The target is a limonene-1,2-epoxide hydrolase domain-containing protein from Gammaproteobacteria.

Target sequence: MKVVMEAKVREFLRLFHEVDIDFERVASFLSADARYQAHVPGVEALVGRETIRAELQRQLQLYGQCDFRIINLAFNDHQLFAERRDYVTQNGVRVEVRVNAIFEFNDAAEIINWREYWDMGSVQQQLGISSREMSGYMEQA

Starting minibinder: FDDLFELFLEAFKNLLKTDKPFDEAAVEILEAALRYFKKNGLSDEEFEEFAEKFEDYIRERFQ

A model of the two together, with the target as the first chain:
């Protein structure tokens, strides 16, 4: 599983670097009932491939160029752990986000669970916004 | 094993001829190989050995 999990996560993340992100291709990596938690612990998980696709499309089309850089990878049986240094542009500000992500896979190598750990306070500080404003960004559908 | 390797290698080469990017083609073939190994009762260890050799080979020769 390691080789296919790594290949899939590297391709999955690469898709977000495209100027016009192919969200149908992104969604094709997910199982039908996949879970996505954009921020642990503060954001509830979304469930379902189409629900996740639609939310990713809504959020990421509002941001400038994404640049997701893998620093380290670690593996369990059907789990891939990725340490990343991410850059996104929001409101004209290039924001650095240090992320640890966990990807869990089924036996068909579809992503069934995707959750991301990062410091929301750091992002607020870089953007110069209040906690209330930040929560509004994370809760918008 | 050699016959199976050549089968998936030819499939990979055919994907590249359609202007499909290297990394996308690699993912598609690895997924197809995983399905084949599962369907034919081959072990997870056998798949991992195949996948490692296949991925190393295609990166060396086609990227």
């Amino acid at each position: 599983m390691k080789v296919v999990m790594e290949a899939k996560v590297r391709e999955f993340l690469r898709l977000f670097h495209e100027v016009d992100i192919d969200f149908e291709r992104v969604a094709s990596f997910l199982s039908a009932d996949a879970r996505y938690q954009a921020h642990v612990p503060g954001v509830e998980a979304l469930v379902g491939r189409e629900t996740i696709r639609a939310e990713l499309q809504r959020q990421l089309q509002l941001y400038g160029q994404c640049d997701f850089r893998i620093i380290n990878l670690a593996f369990n049986d059907h789990q891939l752990f990725a340490e990343r240094r991410d850059y996104v542009t929001q409101n004209g500000v290039r924001v650095e986000v240090r992320v640890n992500a966990i990807f869990e896979f089924n036996d068909a190598a579809e992503i069934i669970n995707w959750r991301e750990y990062w410091d929301m306070g750091s992002v607020q500080q870089q953007l110069g916004i209040s906690s209330r404003e930040m929560s509004g960004y994370m809760e918008q559908a | 094993f050699d016959d199976l390797f050549e089968l998936f290698l030819e499939a990979f080469k055919n994907l590249l001829k359609t202007d499909k990017p290297f990394d996308e083609a690699a993912v598609e073939i690895l997924e197809a190989a995983l399905r084949y190994f599962k369907k034919n009762g081959l072990s997870d260890e056998e798949f991992e050995e195949f996948a490692e050799k296949f991925e190393d080979y295609i990166r060396e020769r086609f990227q």

All structures and changes in binding described here are computed predictions that no measurement has confirmed.

## Mutant 1: E31Y

Problem. The starting design is the first reference, meaning the best design so far. What does E31Y, in the binder's second helix, do to predicted binding?

Solution. The mutant comes out behind in the prediction and is dropped. E31 lies against target K8 and forms a salt bridge with it, whereas the Y31 binder cannot be placed with confidence. Tyrosine is uncharged, so losing that bridge is a likely cause.

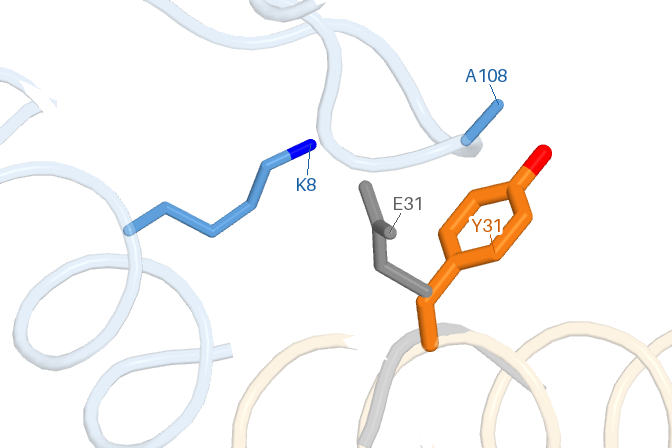
E31Y overlaid on the reference pose, with the old side chain gray, the new one orange and target K8 and A108 blue. Each close-up shows one of several predicted models, with close polar atoms joined by dashes; the text goes by what most predictions agree on, which may be fewer bonds.

## Mutant 2: E52D

Problem. E52D shortens an acidic side chain in the binder's third helix. How does it fare?

Solution. It is a poorer predicted binder, and the reference stands. E52 only grazes target V3, yet with D52 the binding pose becomes uncertain. So faint a contact does not explain the result; aspartate's weaker tendency to form helices may contribute.

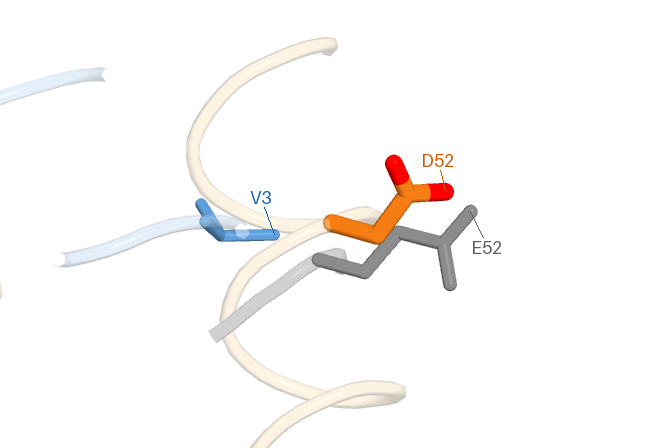
E52D beside target V3.

## Mutant 3: E55Y

Problem. One turn further along helix 3, E55Y trades an acid for an aromatic ring. What follows?

Solution. The mutant comes out far ahead in the prediction and becomes the reference, so Y55 is carried forward. Where E55 touched only target V3, Y55 rests against V3, E6 and A7. The ring probably covers this partly nonpolar patch better, and it also removes a negative charge near target E6.

Elsewhere, binder P21 gains contact with target R14, and binder D23 with target R10 and E11. Binder L30 and L34 lose their contacts with target V4 and M1, respectively.

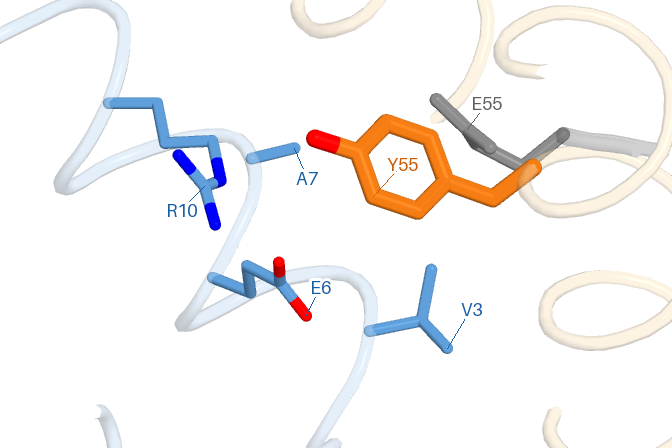
E55Y with target V3, E6, A7 and R10.

## Mutant 4: E31K

Problem. What happens when E31K reverses a charge in binder helix 2?

Solution. The mutant scores below the reference, so E31 stays. Its salt bridge to target K8 gives way to a glancing contact between two lysines. Binder K38 also loses its hydrogen bond to the backbone of target D107, and binder E52 its contact with target V3. Together with E31Y, this suggests that K8 needs an acidic partner.

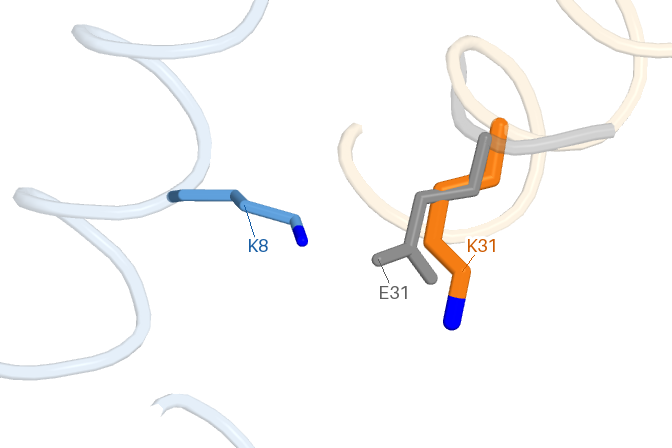
E31K next to target K8.

## Mutant 5: R59N

Problem. R59N puts a short, neutral amide near the end of binder helix 3. How does the prediction respond?

Solution. This is a far poorer predicted binder and is set aside. R59 forms a salt bridge with target E6, although it also sits near the positive target R10. N59 holds no consistent contact, and the binder adopts a different pose. Arginine's reach and charge apparently help position the helix, outweighing any repulsion from R10.

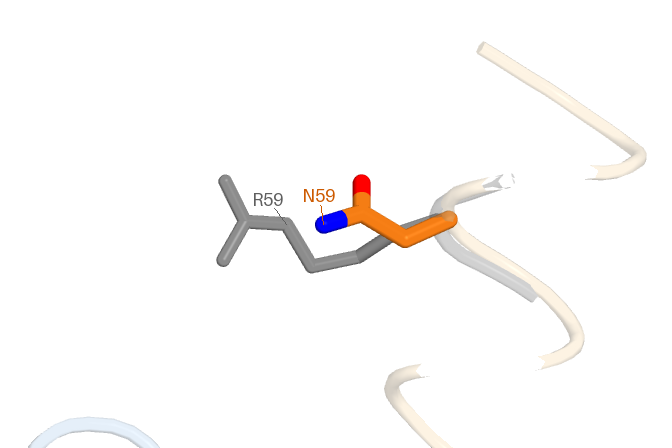
R59N, with the reference binder overlaid on the new pose and no target residue near enough to draw.

## Mutant 6: P21Q

Problem. In the binder loop before helix 2, P21Q replaces proline with glutamine. Where does the mutant land?

Solution. It lands far behind in the prediction, and P21 is kept. The proline leans on target R14, while the mutant has no reliable placement from which to read contacts. Proline restricts the backbone, so glutamine may loosen a loop that holds this edge of the interface in shape.

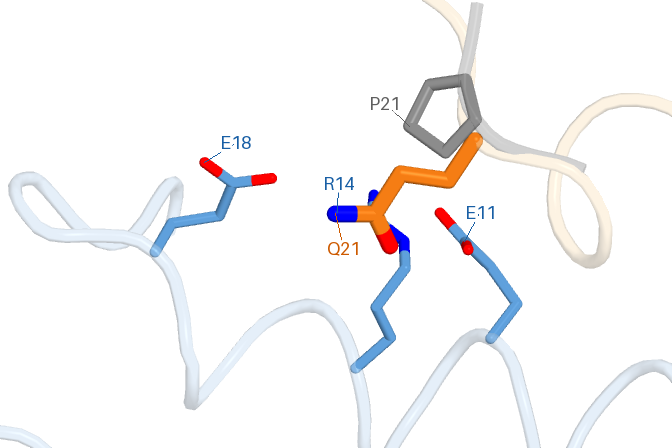
P21Q overlaid on the reference pose, near target E11, R14 and E18.

## Mutant 7: L30I

Problem. L30I exchanges a leucine in binder helix 2 for its isomer. What is the effect?

Solution. The mutant scores far below the reference and is discarded. L30 sits against target V3; with I30, the model finds no convincing pose. Isoleucine is similarly hydrophobic but branches at the beta carbon, next to the backbone. The position therefore seems to depend on leucine's shape, whether for meeting V3 or for packing within the binder.

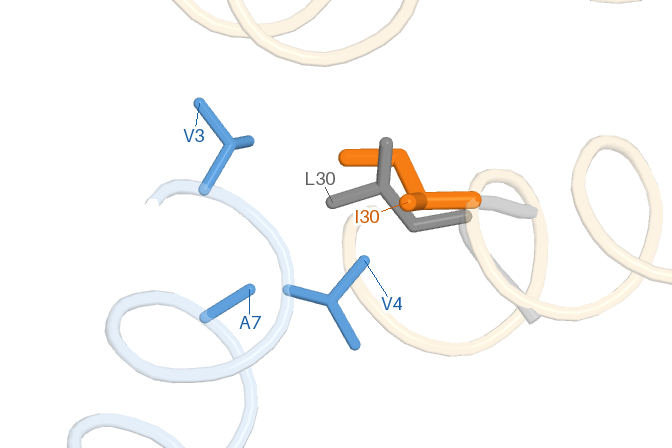
L30I overlaid on the reference pose, with target V3, V4 and A7.

## Mutant 8: Y55T

Problem. How does the design fare with Y55T, which places a smaller hydroxyl-bearing side chain in binder helix 3?

Solution. It becomes a much poorer predicted binder, so Y55 remains. Tyrosine spans target V3, E6 and A7, but threonine only brushes V3. Binder D23 loses its packing against target R10 and E11, and binder L30 moves from target V3 to V4. Since threonine is also neutral, the earlier gain from E55Y probably owes much to the ring itself, beyond the removal of a charge.

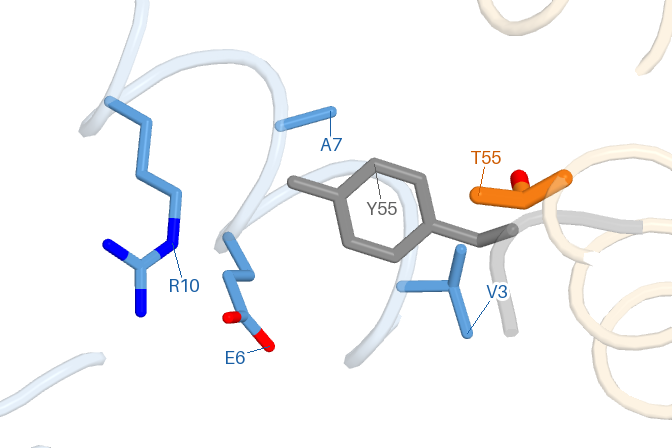
Y55T with target V3, E6, A7 and R10.

## Mutant 9: A51V

Problem. A51V adds two methyl groups to a side chain in binder helix 3. How does it compare with the reference?

Solution. It comes out far behind in the prediction and is not retained. A51 nestles against target V3, and the valine mutant cannot be positioned reliably. One possibility is that valine's beta branch crowds its neighbours close to the backbone or suits the helix poorly.

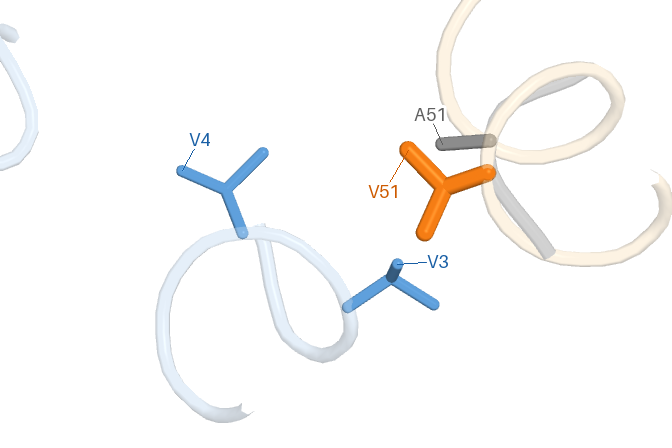
A51V overlaid on the reference pose, beside target V3 and V4.

## Mutant 10: A51F

Problem. At the same binder position, what does the aromatic substitution A51F do?

Solution. It scores about level with the reference, which keeps A51. F51 extends the contact from target V3 to V4 and A7. Binder E24 gains a salt bridge to target R14, and binder L30 gains contact with target V4 and K8. Binder D23 no longer has its charge close to target E11, but binder V27 loses contact with target A7 and K8.

These gains and losses appear to cancel. Because a large ring is tolerated, bulk alone cannot account for A51V, and branching looks the likelier cause.

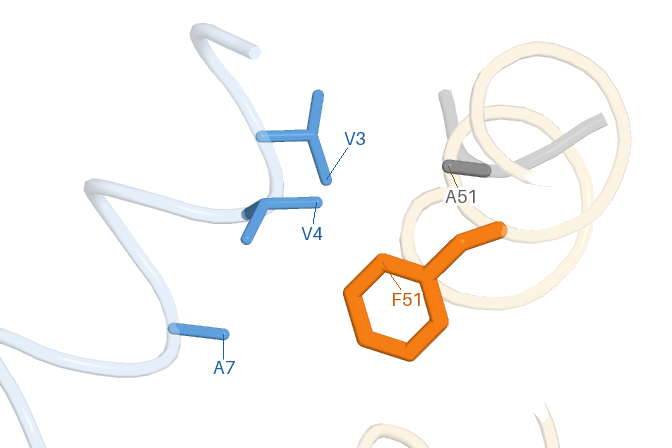
A51F with target V3, V4 and A7.

## Mutant 11: E52M

Problem. E52M replaces an acid in binder helix 3 with a flexible, nonpolar side chain. What is the outcome?

Solution. Predicted binding is essentially unchanged, as is the reference. E52 lies against target V3 in the current reference, and M52 only skims it. Neither the negative charge nor the closeness of this contact seems to matter much.

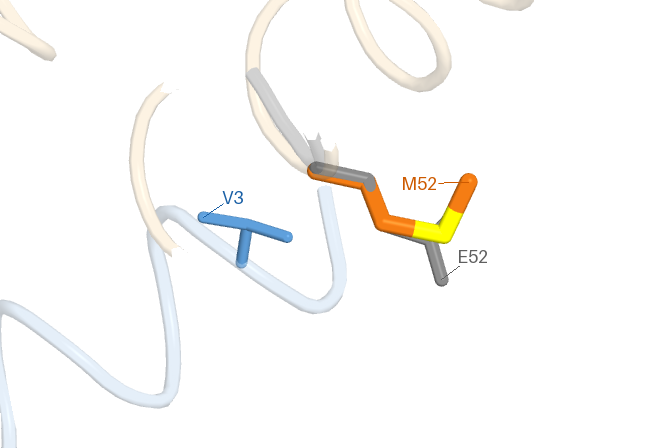
E52M near target V3.

## Mutant 12: L30W

Problem. What comes of L30W, which introduces a double ring into binder helix 2?

Solution. The mutant falls far behind in the prediction, and L30 is retained. Leucine contacts target V3, but the placement of the tryptophan mutant is too uncertain to assign contacts. The ring may be too large for the space. Taken with L30I, this suggests that hydrophobicity is not enough here without a matching shape.

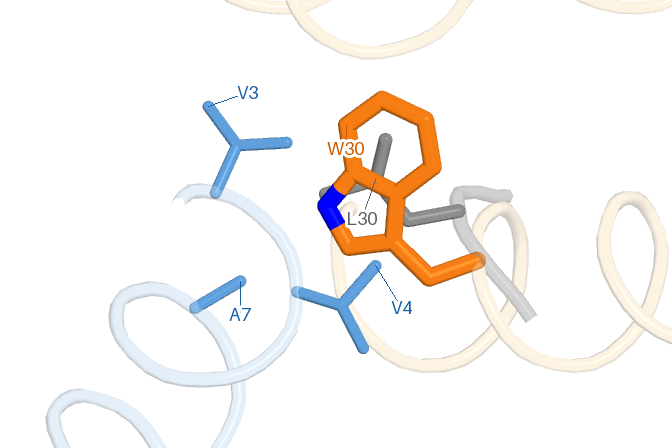
L30W with target V3, V4 and A7.

## Mutant 13: R59H

Problem. R59H swaps arginine for histidine in binder helix 3. How does this mutant rank?

Solution. It scores far below the reference and is dropped. The salt bridge to target E6 disappears, and H59 finds no lasting partner. The pose shifts, and binder E48 loses its packing against target M1. Histidine is shorter than arginine and mostly neutral, so, like asparagine, it probably cannot tether this end of the helix.

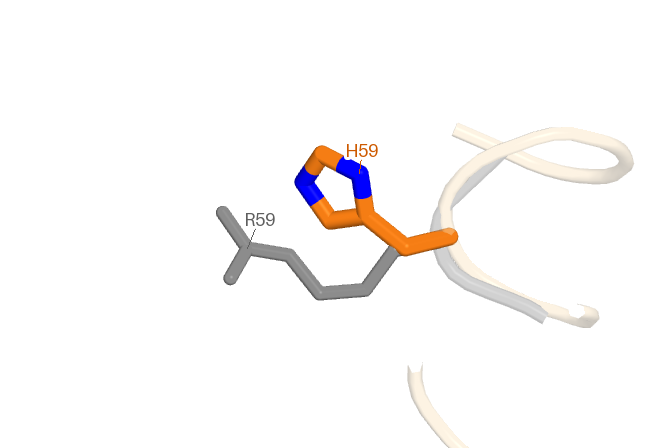
R59H, with the reference binder overlaid on the new pose and no target residue close enough to show.

## Mutant 14: D23N

Problem. Near the start of binder helix 2, D23N removes a charge while nearly preserving shape. What does the prediction say?

Solution. The mutant is a far poorer predicted binder, so D23 stays. The aspartate touches target R10 and E11, despite sharing the charge of E11, whereas N23 touches only E11. Binder R59 loses its salt bridge to target E6 and its proximity to R10, and binder K38 loses its hydrogen bond to target D107.

Attraction to the positive R10 may outweigh repulsion from E11. A pair of like charges is best judged together with its neighbours.

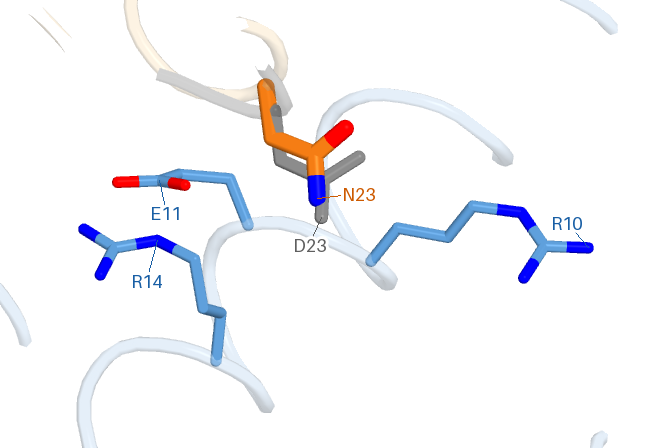
D23N among target R10, E11 and R14.

## Mutant 15: E52L

Problem. How does E52L, a change from acid to branched hydrocarbon in binder helix 3, affect the design?

Solution. Mutant and reference are roughly tied in the prediction, and the substitution is not adopted. L52 rests on target V3 as E52 does. Glutamate, methionine and leucine all suit helices, which may be why they are interchangeable here while aspartate fell behind.

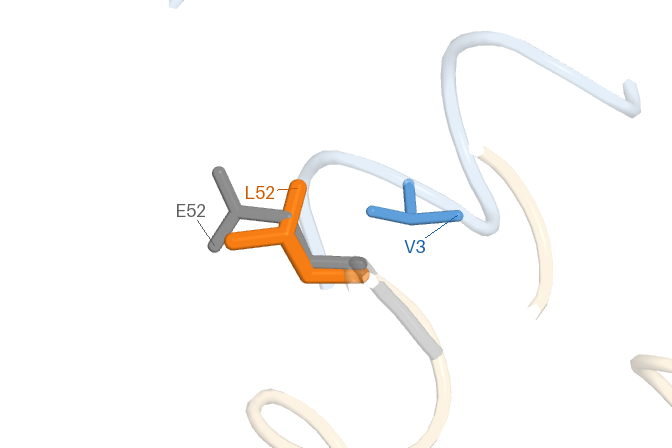
E52L beside target V3.

## Mutant 16: K38H

Problem. K38H replaces a lysine late in binder helix 2 with histidine. What results?

Solution. The mutant scores below the reference, and K38 is kept. Lysine donates a hydrogen bond to the backbone of D107, in a target loop. H38 instead meets target R25, with the binder in a different pose. Histidine may be too short to preserve the original bond, and the new contact apparently does not compensate.

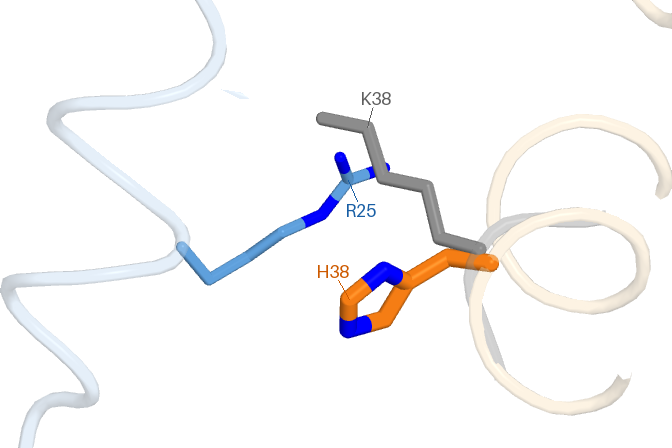
K38H near target R25, with the reference binder overlaid on the new pose.

## Mutant 17: E52R

Problem. E52R turns a negative side chain in binder helix 3 into a positive one. How does it compare?

Solution. It is a better predicted binder and becomes the reference, carrying R52 alongside Y55. R52 keeps the contact with target V3 and adds a salt bridge to target E6. Simply removing the acid, as in E52M and E52L, made little difference, so the new bridge is the likely source of the gain.

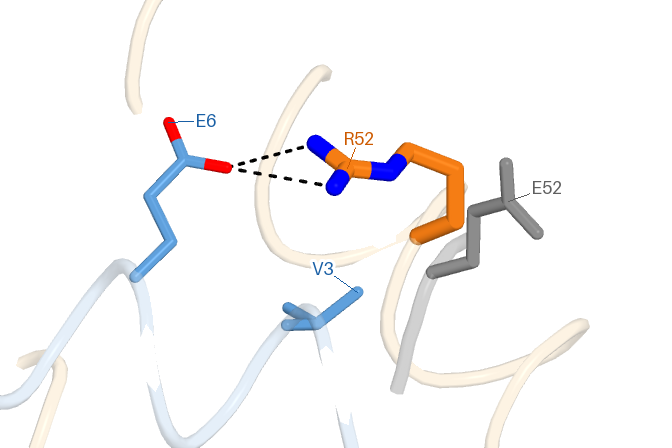
E52R with target V3 and E6.

## Mutant 18: D44E

Problem. D44E lengthens an acidic side chain at the start of binder helix 3. What is its effect?

Solution. The mutant comes out about even in the prediction, and D44 remains. Neither side chain makes a persistent contact with the target, which is probably why the extra length matters so little.

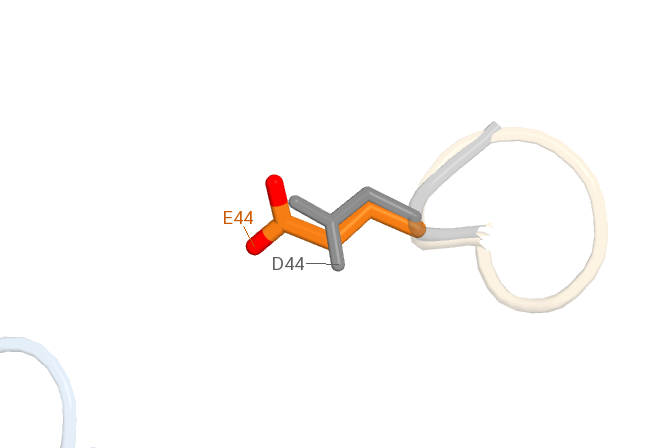
D44E, with no target residue near enough to draw.

## The resulting design

The best design overall combines E55Y and E52R. It is a far better predicted binder than the starting design, and its interface is modelled with confidence.

Final sequence: FDDLFELFLEAFKNLLKTDKPFDEAAVEILEAALRYFKKNGLSDEEFEEFARKFYDYIRERFQ

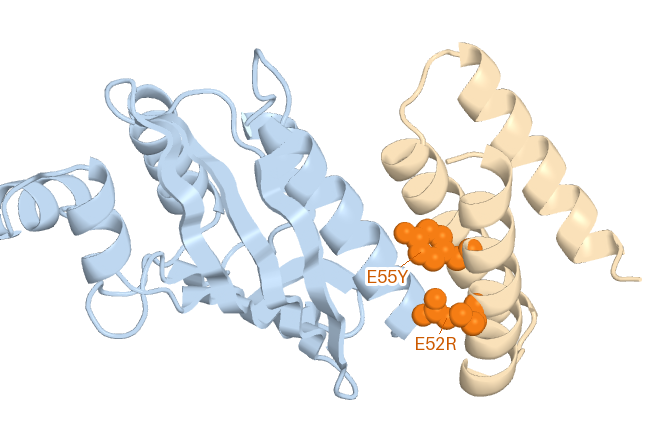
The final complex, with the target pale blue, the binder pale orange and the E52R and E55Y side chains as orange spheres.

## What the target wants from a binder

The predictions favor two binder helices laid against the target's N-terminal helix, with nonpolar surfaces covering target V3, V4 and A7. Binder Y55 supplies a broad aromatic face, position 30 prefers leucine, and position 51 accepts alanine or phenylalanine. Binder V27 and F47 complete this packing, while binder E48 hydrogen-bonds to the backbone of target M1, K2 and V3. These three binder positions are untested, so their importance is inferred from contacts alone.

Around this patch, the predictions favor complementary charges: binder E31 opposite target K8, binder D23 beside target R10, and binder R52 reaching target E6. Binder R59 is preferred over both replacements tried, though those comparisons precede E52R; in the final model, R52 holds the bridge to E6 and R59 no longer does. At the edges, the predictions prefer proline at binder position 21, against target R14, and lysine at position 38, although its hydrogen bond to target D107 is not among the final contacts.

The changes to avoid in the binder, according to the predictions, are beta-branched replacements at 30, 51 and 55, tryptophan at 30, aspartate at 52, loss of the acids at 23 and 31, a flexible glutamine at 21, and shorter, largely neutral side chains at 38 and 59.